# Reading the interface between a nanobody and a VRR-NUC domain protein

The target was a VRR-NUC domain-containing protein, and the binder was a nanobody (VHH).

Target sequence: MIRQYLAVRGIESVHVPNGAVLAGDSKARGQQMNTLKGQGLKLGFPDLIAFAPKGQIGFIEVKSESGRVSDDQKACHEWLIVLGHKVSVCRSIEDVAETLEAWGWA

Starting design: EVQLVESGGGVVQPGGSLRLSCAASGFTFSDYLMYWYRQAAGIERELIATISDGGRTNYVDSVKGRFTISRDNSENTMYLQMNSLRAEDTGLYYCARDRPYPYVLKYWGQGTLVTVSS

Predicted complex (target, then binder):
Amino acid sequence: MIRQYLAVRGIESVHVPNGAVLAGDSKARGQQMNTLKGQGLKLGFPDLIAFAPKGQIGFIEVKSESGRVSDDQKACHEWLIVLGHKVSVCRSIEDVAETLEAWGWA
Amino acid sequence: EVQLVESGGGVVQPGGSLRLSCAASGFTFSDYLMYWYRQAAGIERELIATISDGGRTNYVDSVKGRFTISRDNSENTMYLQMNSLRAEDTGLYYCARDRPYPYVLKYWGQGTLVTVSS
């Protein structure tokens, strides 16, 4: 629904696959996670990367009405914000519309 | 009514120190990610540092190791300890509060002036 709304507004979005499928016992899964982190996996990274004209990008964490933002997500958002990136959390189409207005994309 | 009031600015020599304060009222201070920004003449406001509701801090590279952001939730006050000040640190210093969703800076103080001059 949110990606469809963005598309209607002329904004492409890419879903970031945040879940890794890990195999084996606890030790094997821990080793796989360490390998992924060494390859650039960032815990708590936002669900969507939104692309607007003139090279503008933004990051959107998608949550259900009752879903809370985890500590890893908060830390990642704060890190992106300090780097100067646009970040938002959206639970509804209304949140997306407010986000686009605040970013100057509406 | 949300209010943010900065204080502690002044004139200081290069290498000196200042401590800024941001007194907050009209909201539950402990729930919010808080920001320090600064603005030199003729330039857009720039982010300096953030502090989360849980006390996690982040700094831009230009102030890392010299500035320390902190908060005292019992006093509804955020601080910026500025050490090893340089001429390029001169400007108006603002505190700001986001809205939790989206992360949009809407509430700002009036600013406190920091002048670093020899």

Every complex described here was modelled, so the binding outcomes are predictions rather than measurements. Residues are numbered sequentially along each chain, without an antibody numbering scheme, and belong to the binder unless marked as the target's.

The starting design sat against a target helix and the neighbouring strand. Along the helix, R56 in CDR2 formed salt bridges with target D71 and E78, and L33 in CDR1 rested against that same glutamate. Framework L47 covered target I81 and V82, and N58 in CDR2 also met the valine.

CDR3 reached the strand, where Y101 touched target V89 and P102 touched target S88. Y103 lay against target H77, I81 and V87, hydrogen-bonding to the histidine. R99 paired with target E98, and V104 contacted target A102.

Each trial made two edits to the parent sequence, meaning the best design so far, and was judged against it.

## 1. D53Y and Y103F

The combination of D53Y and Y103F was predicted to be harmful. The variant could not be placed reliably on the target, so its contacts were unknown. Phenylalanine kept the ring of Y103 but lacked its hydroxyl, the likely partner of target H77. In CDR2, D53 had only grazed target K74, and a bulky tyrosine there may also have interfered.

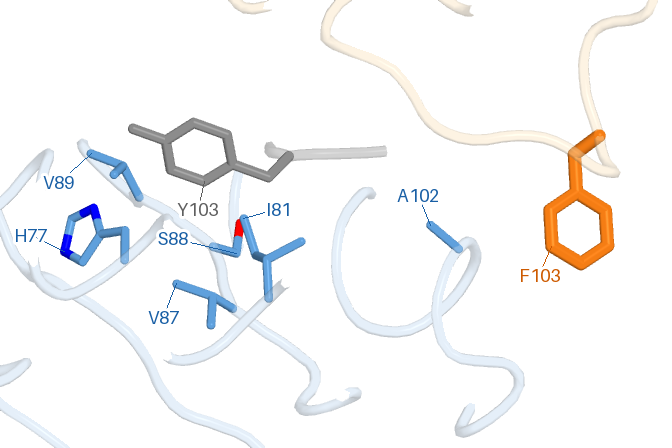
Y103F, laid onto the parent's pose near target H77, I81 and V87, with the old side chain gray, the new one orange and target residues blue. These views use one predicted model apiece and draw its polar contacts as dashes; only those that persist from model to model count as bonds in the text.

## 2. L33I and N58D

Together, L33I and N58D were predicted to be harmful, and no dependable pose emerged. Isoleucine changed the branching of the side chain against target E78. Aspartate put a negative charge beside the nonpolar target V82, on an already acidic helix, which may have been unfavorable.

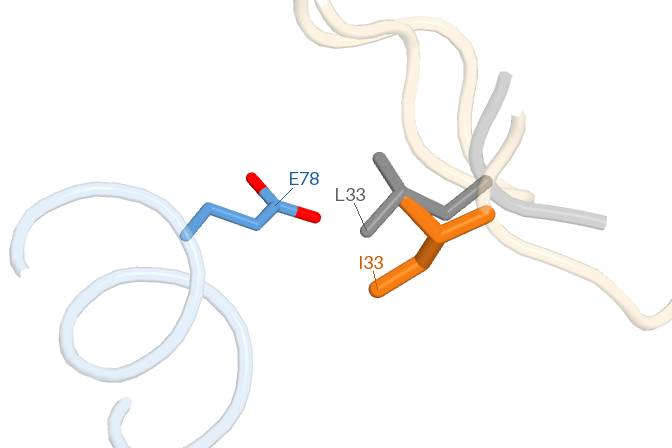
L33I beside target E78.

## 3. L33N and Y35M

The CDR1 edits L33N and Y35M were predicted to be harmful. L33 had leaned on target E78, while Y35 had brushed target I81. A polar asparagine and a flexible methionine may have supported this patch less well, although the variant's placement was too uncertain to tell.

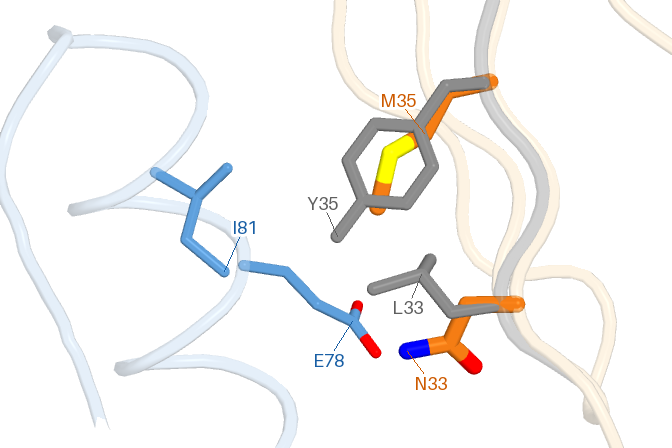
L33N and Y35M, overlaid on the parent's pose, with target E78 and I81.

## 4. N58L and P100K

Pairing N58L with P100K was predicted to be harmful, leaving no trustworthy pose. Leucine might have seemed a natural partner for target V82, but it gave up asparagine's compact polar amide. P100 had made no lasting target contact, so replacing its rigid ring could have acted through the shape of CDR3.

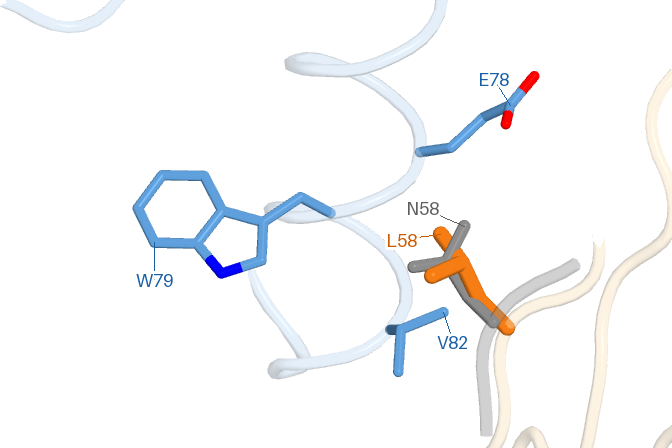
N58L near target E78, W79 and V82.

## 5. S52K and R56I

In CDR2, S52K and R56I were predicted to be harmful. The binding orientation was unresolved, but isoleucine could not have kept the salt bridges from R56 to target D71 and E78. Lysine at position 52, where serine had lightly touched target E78, apparently did not compensate.

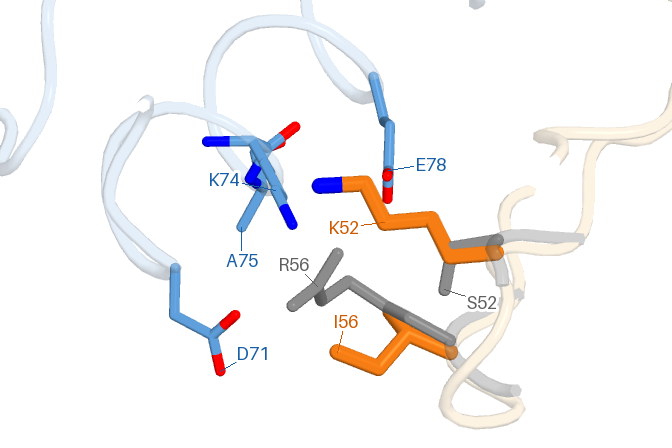
R56I and S52K, superimposed on the parent's pose, with target D71, K74, A75 and E78.

## 6. T50V and Y103I

The prediction for T50V with Y103I was a harmful change, without a reliable complex. Valine removed a CDR2 hydroxyl near target V82. Isoleucine remained hydrophobic but offered neither tyrosine's flat ring nor a side-chain hydrogen bond to target H77, a plausible cost.

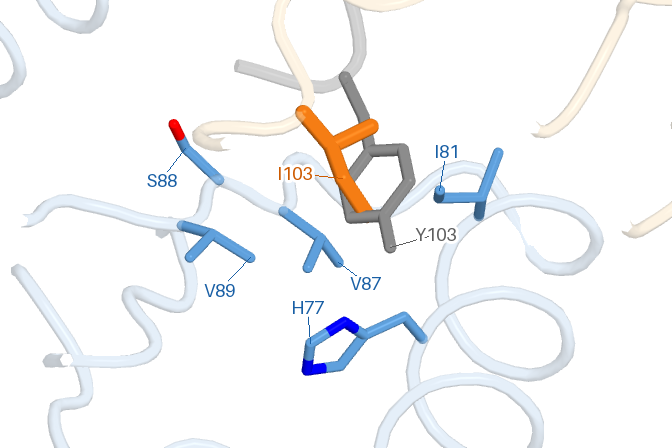
Y103I among target H77, I81 and V87.

## 7. N58Q and P102K

N58Q and P102K were predicted to be helpful, and both entered the parent sequence. The longer glutamine reached target E78 and W79 as well as V82. Where proline had rested on target S88, lysine formed a salt bridge with target D95 and a hydrogen bond to the backbone of target V89. Y101 also gained a backbone-to-backbone hydrogen bond with that valine. A positive charge plausibly suited this acidic patch, although either edit could have contributed.

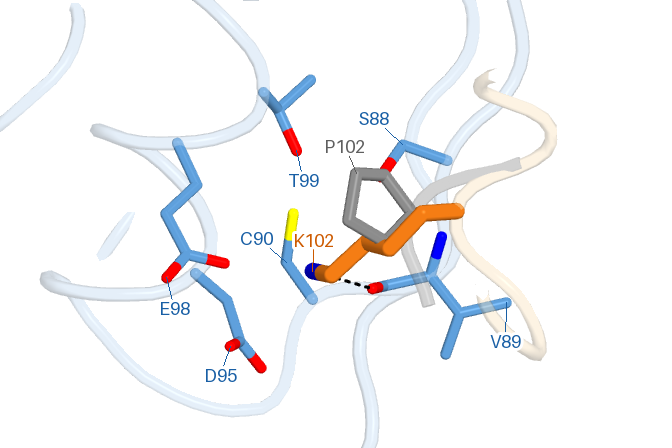
P102K with target S88, V89, D95 and E98.

## 8. Y59W and K102N

Introducing Y59W and K102N was predicted to be harmful. Position 59 in CDR2 only skimmed target V82 with either ring. N102 touched target V89 and made a backbone hydrogen bond with target S88, but the salt bridge to target D95 disappeared, the likeliest cost. Y101 also lost contact with target V69, while Y103 gained some along the strand.

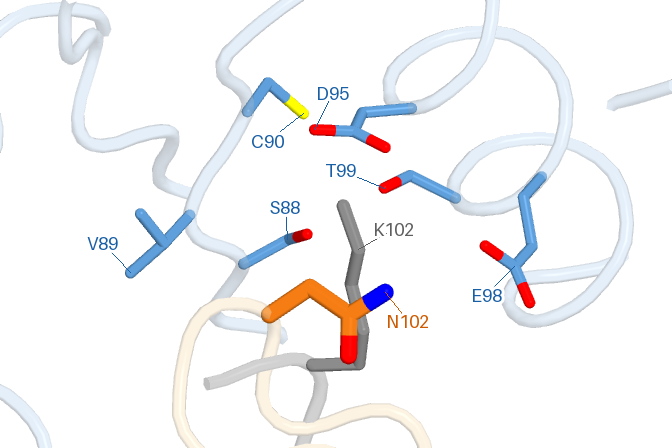
K102N with target S88, V89 and D95.

## 9. T57P and Q58N

T57P and the reversion Q58N were predicted to be helpful, and both were carried forward alongside K102. Asparagine kept the contact with target V82 but gave up those with target E78 and W79, and neither residue at position 57 engaged the target steadily. The contacts therefore did not explain the gain; proline may have stiffened CDR2 in a suitable shape.

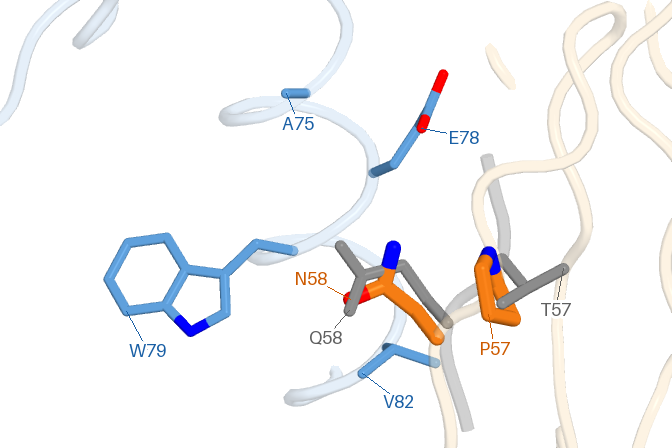
Q58N and T57P with target E78, W79 and V82.

## 10. L33R and K102R

The two arginine edits, L33R and K102R, were predicted to be very harmful. Both looked electrostatically reasonable, since L33 had faced target E78 and K102 had paired with target D95, yet no credible pose resulted. Arginine's broad guanidinium group may have fitted poorly at either site.

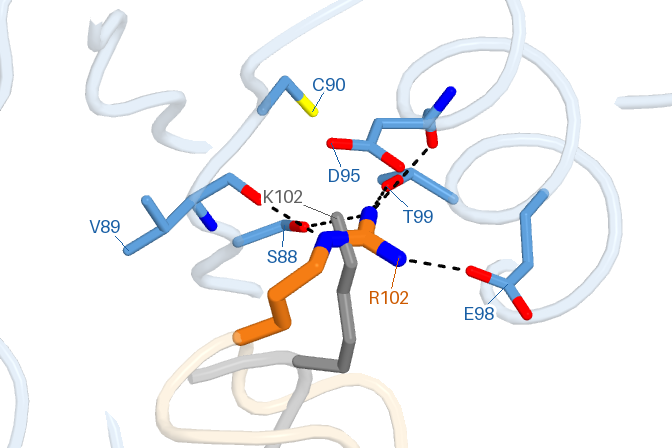
K102R near target V89, D95 and E98.

## 11. R99D and P100G

In CDR3, R99D and P100G were predicted to be helpful and joined the parent sequence. The salt bridge from R99 to target E98 was lost, and neither new residue held a steady contact. Their neighbour Y101 left target V69 and K74 and lost its backbone hydrogen bond with target V89. It settled against target R91 and D95, hydrogen-bonding to the aspartate. The benefit thus seemed indirect, perhaps because a more flexible loop let the tyrosine move.

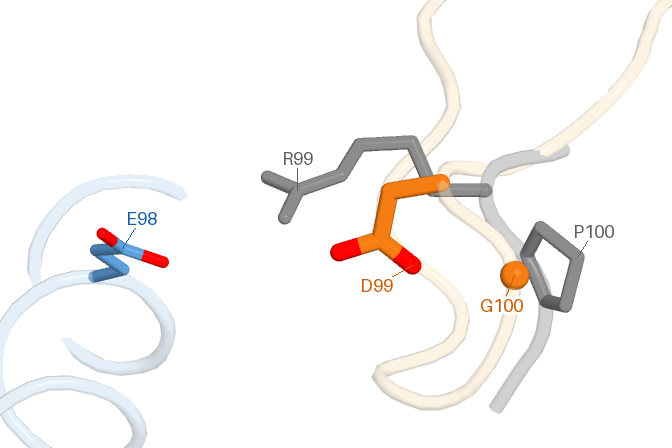
R99D and P100G with target E98.

## 12. T50F and V104W

T50F with V104W was predicted to be strongly harmful. F50 spread over target E78, I81 and V82, and W104 extended beyond target A102 to E98 and T99, hydrogen-bonding to the threonine. However, L33 and L47 lost their hold on the target helix. The large rings may have made their new contacts by displacing better ones.

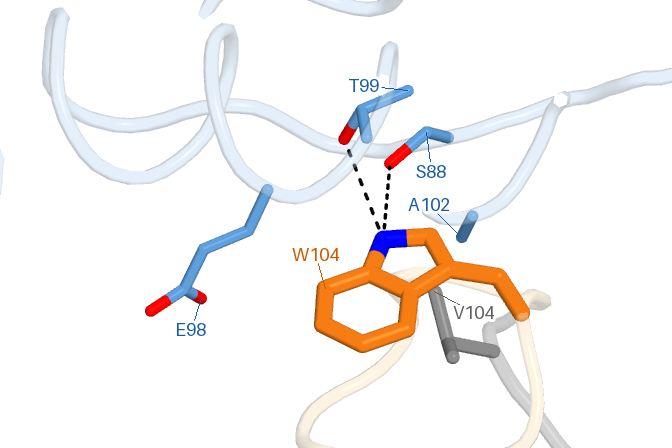
V104W with target E98, T99 and A102.

## 13. S52T and Y103E

Combining S52T and Y103E was predicted to be very harmful, and the variant found no convincing placement. Threonine added only a methyl group near target E78. Glutamate was the more drastic change, putting a charge where a ring had covered the hydrophobic target I81 and V87.

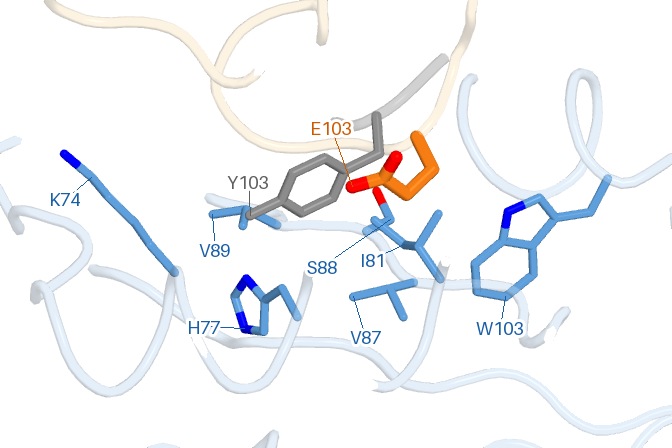
Y103E among target H77, I81, V87 and S88.

## 14. L33F and Y35L

A strongly harmful effect was predicted for L33F and Y35L. F33 still met target E78, and position 35 had no stable contact before or after. Elsewhere, R56 lost its salt bridge to target D71, and Y101 traded target V89 and R91 for K74. Reshaping CDR1 may have shifted the other loops, and new strand contacts from K102 and Y103 did not offset this.

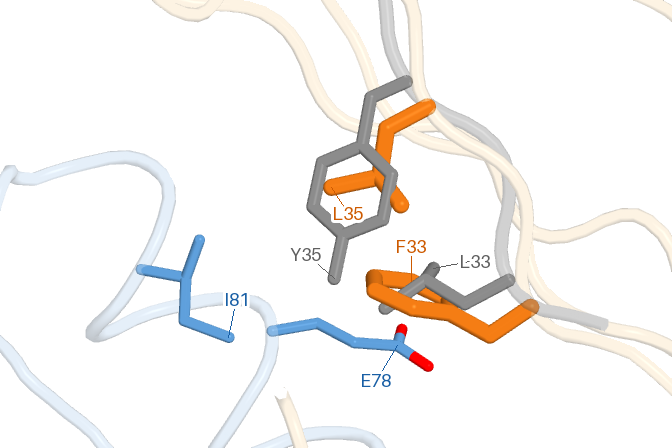
L33F and Y35L with target E78 and I81.

## 15. D53K and V104G

D53K and V104G were predicted to be highly harmful, with no reliable pose to inspect. Lysine reversed the charge near target K74, inviting repulsion. Glycine removed the side chain that had touched target A102 and may have loosened CDR3 too much.

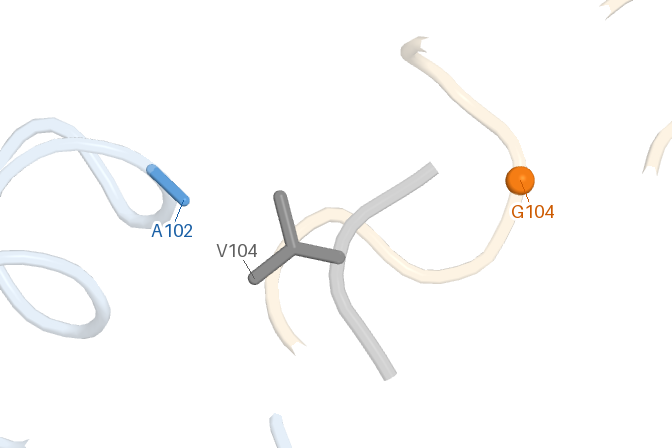
V104G, placed on the parent's pose, beside target A102.

## 16. L33I and G100R

L33I, this time with G100R, was predicted to be very harmful. I33 retained the contact with target E78, while R100 found no steady partner. Y101 lost target V89 and R91, and K102 no longer nestled against target D95. New salt bridges, from D53 to target K74 and from K106 to target E98, apparently could not make up for the disturbed CDR3 fit.

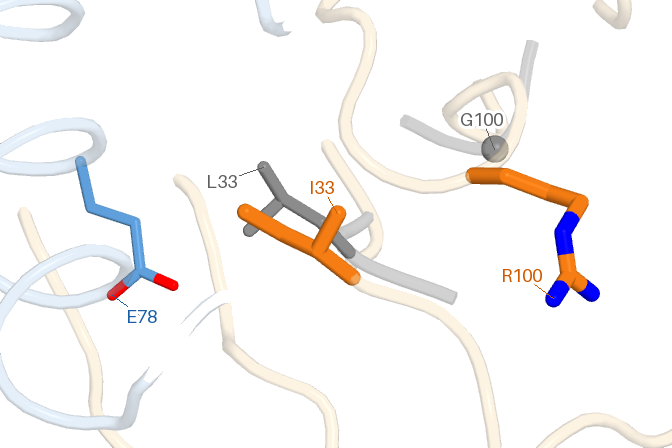
L33I and G100R with target E78.

## 17. Y59F and Y103N

The edits Y59F and Y103N were predicted to be severely harmful. Position 59 remained at the fringe of target V82. N103 only grazed target V87, losing tyrosine's hydrogen bond and its contacts with target H77, I81 and S88. Y101 also lost its hydrogen bond to target D95, suggesting that the ring at 103 had helped position the surrounding loop.

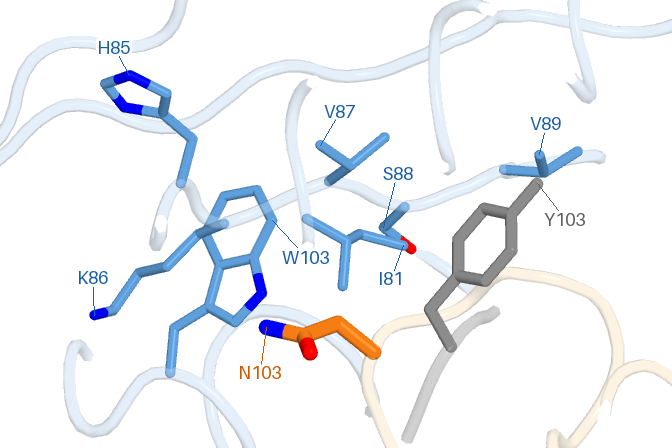
Y103N near target I81, V87 and S88.

## 18. S52L and N58F

S52L together with N58F was predicted to be very harmful. The small polar originals had sat by target E78, with N58 also touching target V82. Larger hydrophobic groups may have crowded the glutamate, but the pose was too uncertain to confirm this.

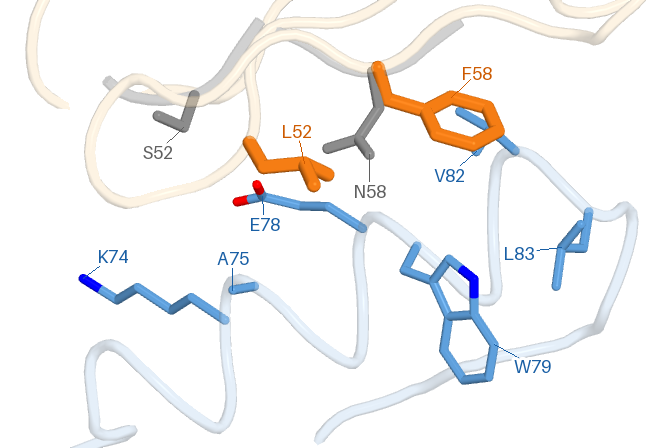
N58F and S52L, laid onto the parent's pose, with target E78, W79 and V82.

## The best design and what this target wants

The best design came from trial 11 and was predicted to bind far better than the start, from which it differed by T57P, R99D, P100G and P102K.

Final sequence: EVQLVESGGGVVQPGGSLRLSCAASGFTFSDYLMYWYRQAAGIERELIATISDGGRPNYVDSVKGRFTISRDNSENTMYLQMNSLRAEDTGLYYCARDDGYKYVLKYWGQGTLVTVSS

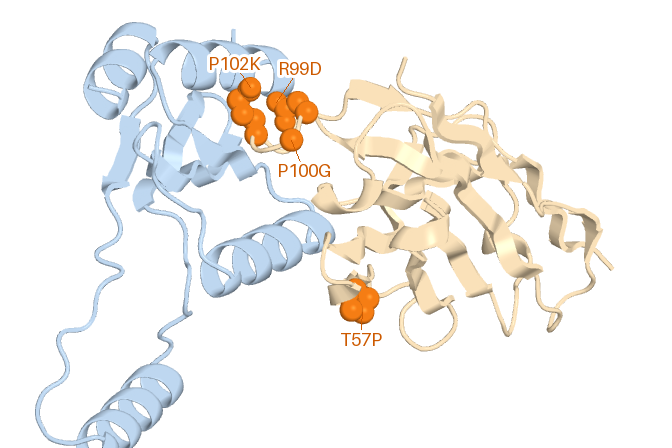
The final complex, with the target pale blue, the binder pale orange and side chains that differ from the start as orange spheres.

Along the target helix, the predictions favored arginine at 56 to pair with target D71 and E78, leucine at 33 and a compact amide at 58. L47 and V60 supplied hydrophobic framework contacts around target V82.

In CDR3, they favored tyrosine at 103, covering target I81 and V87 while hydrogen-bonding to target H77, and lysine at 102, which bridged target D95 and E98 in the final model. Y101 lay against target V89, R91 and D95, and a modest hydrophobic residue at 104 met target A102. P57, D99 and G100 probably mattered, if at all individually, through loop shape.

The predictions disfavored variants that replaced Y103 or L33, removed the charge at 56 or 102, or crowded positions 50, 52, 58 and 104 with bulky hydrophobic groups. Because edits came in pairs, these preferences remain inferences, but preserving the fit of the whole interface appeared to matter more than adding contacts.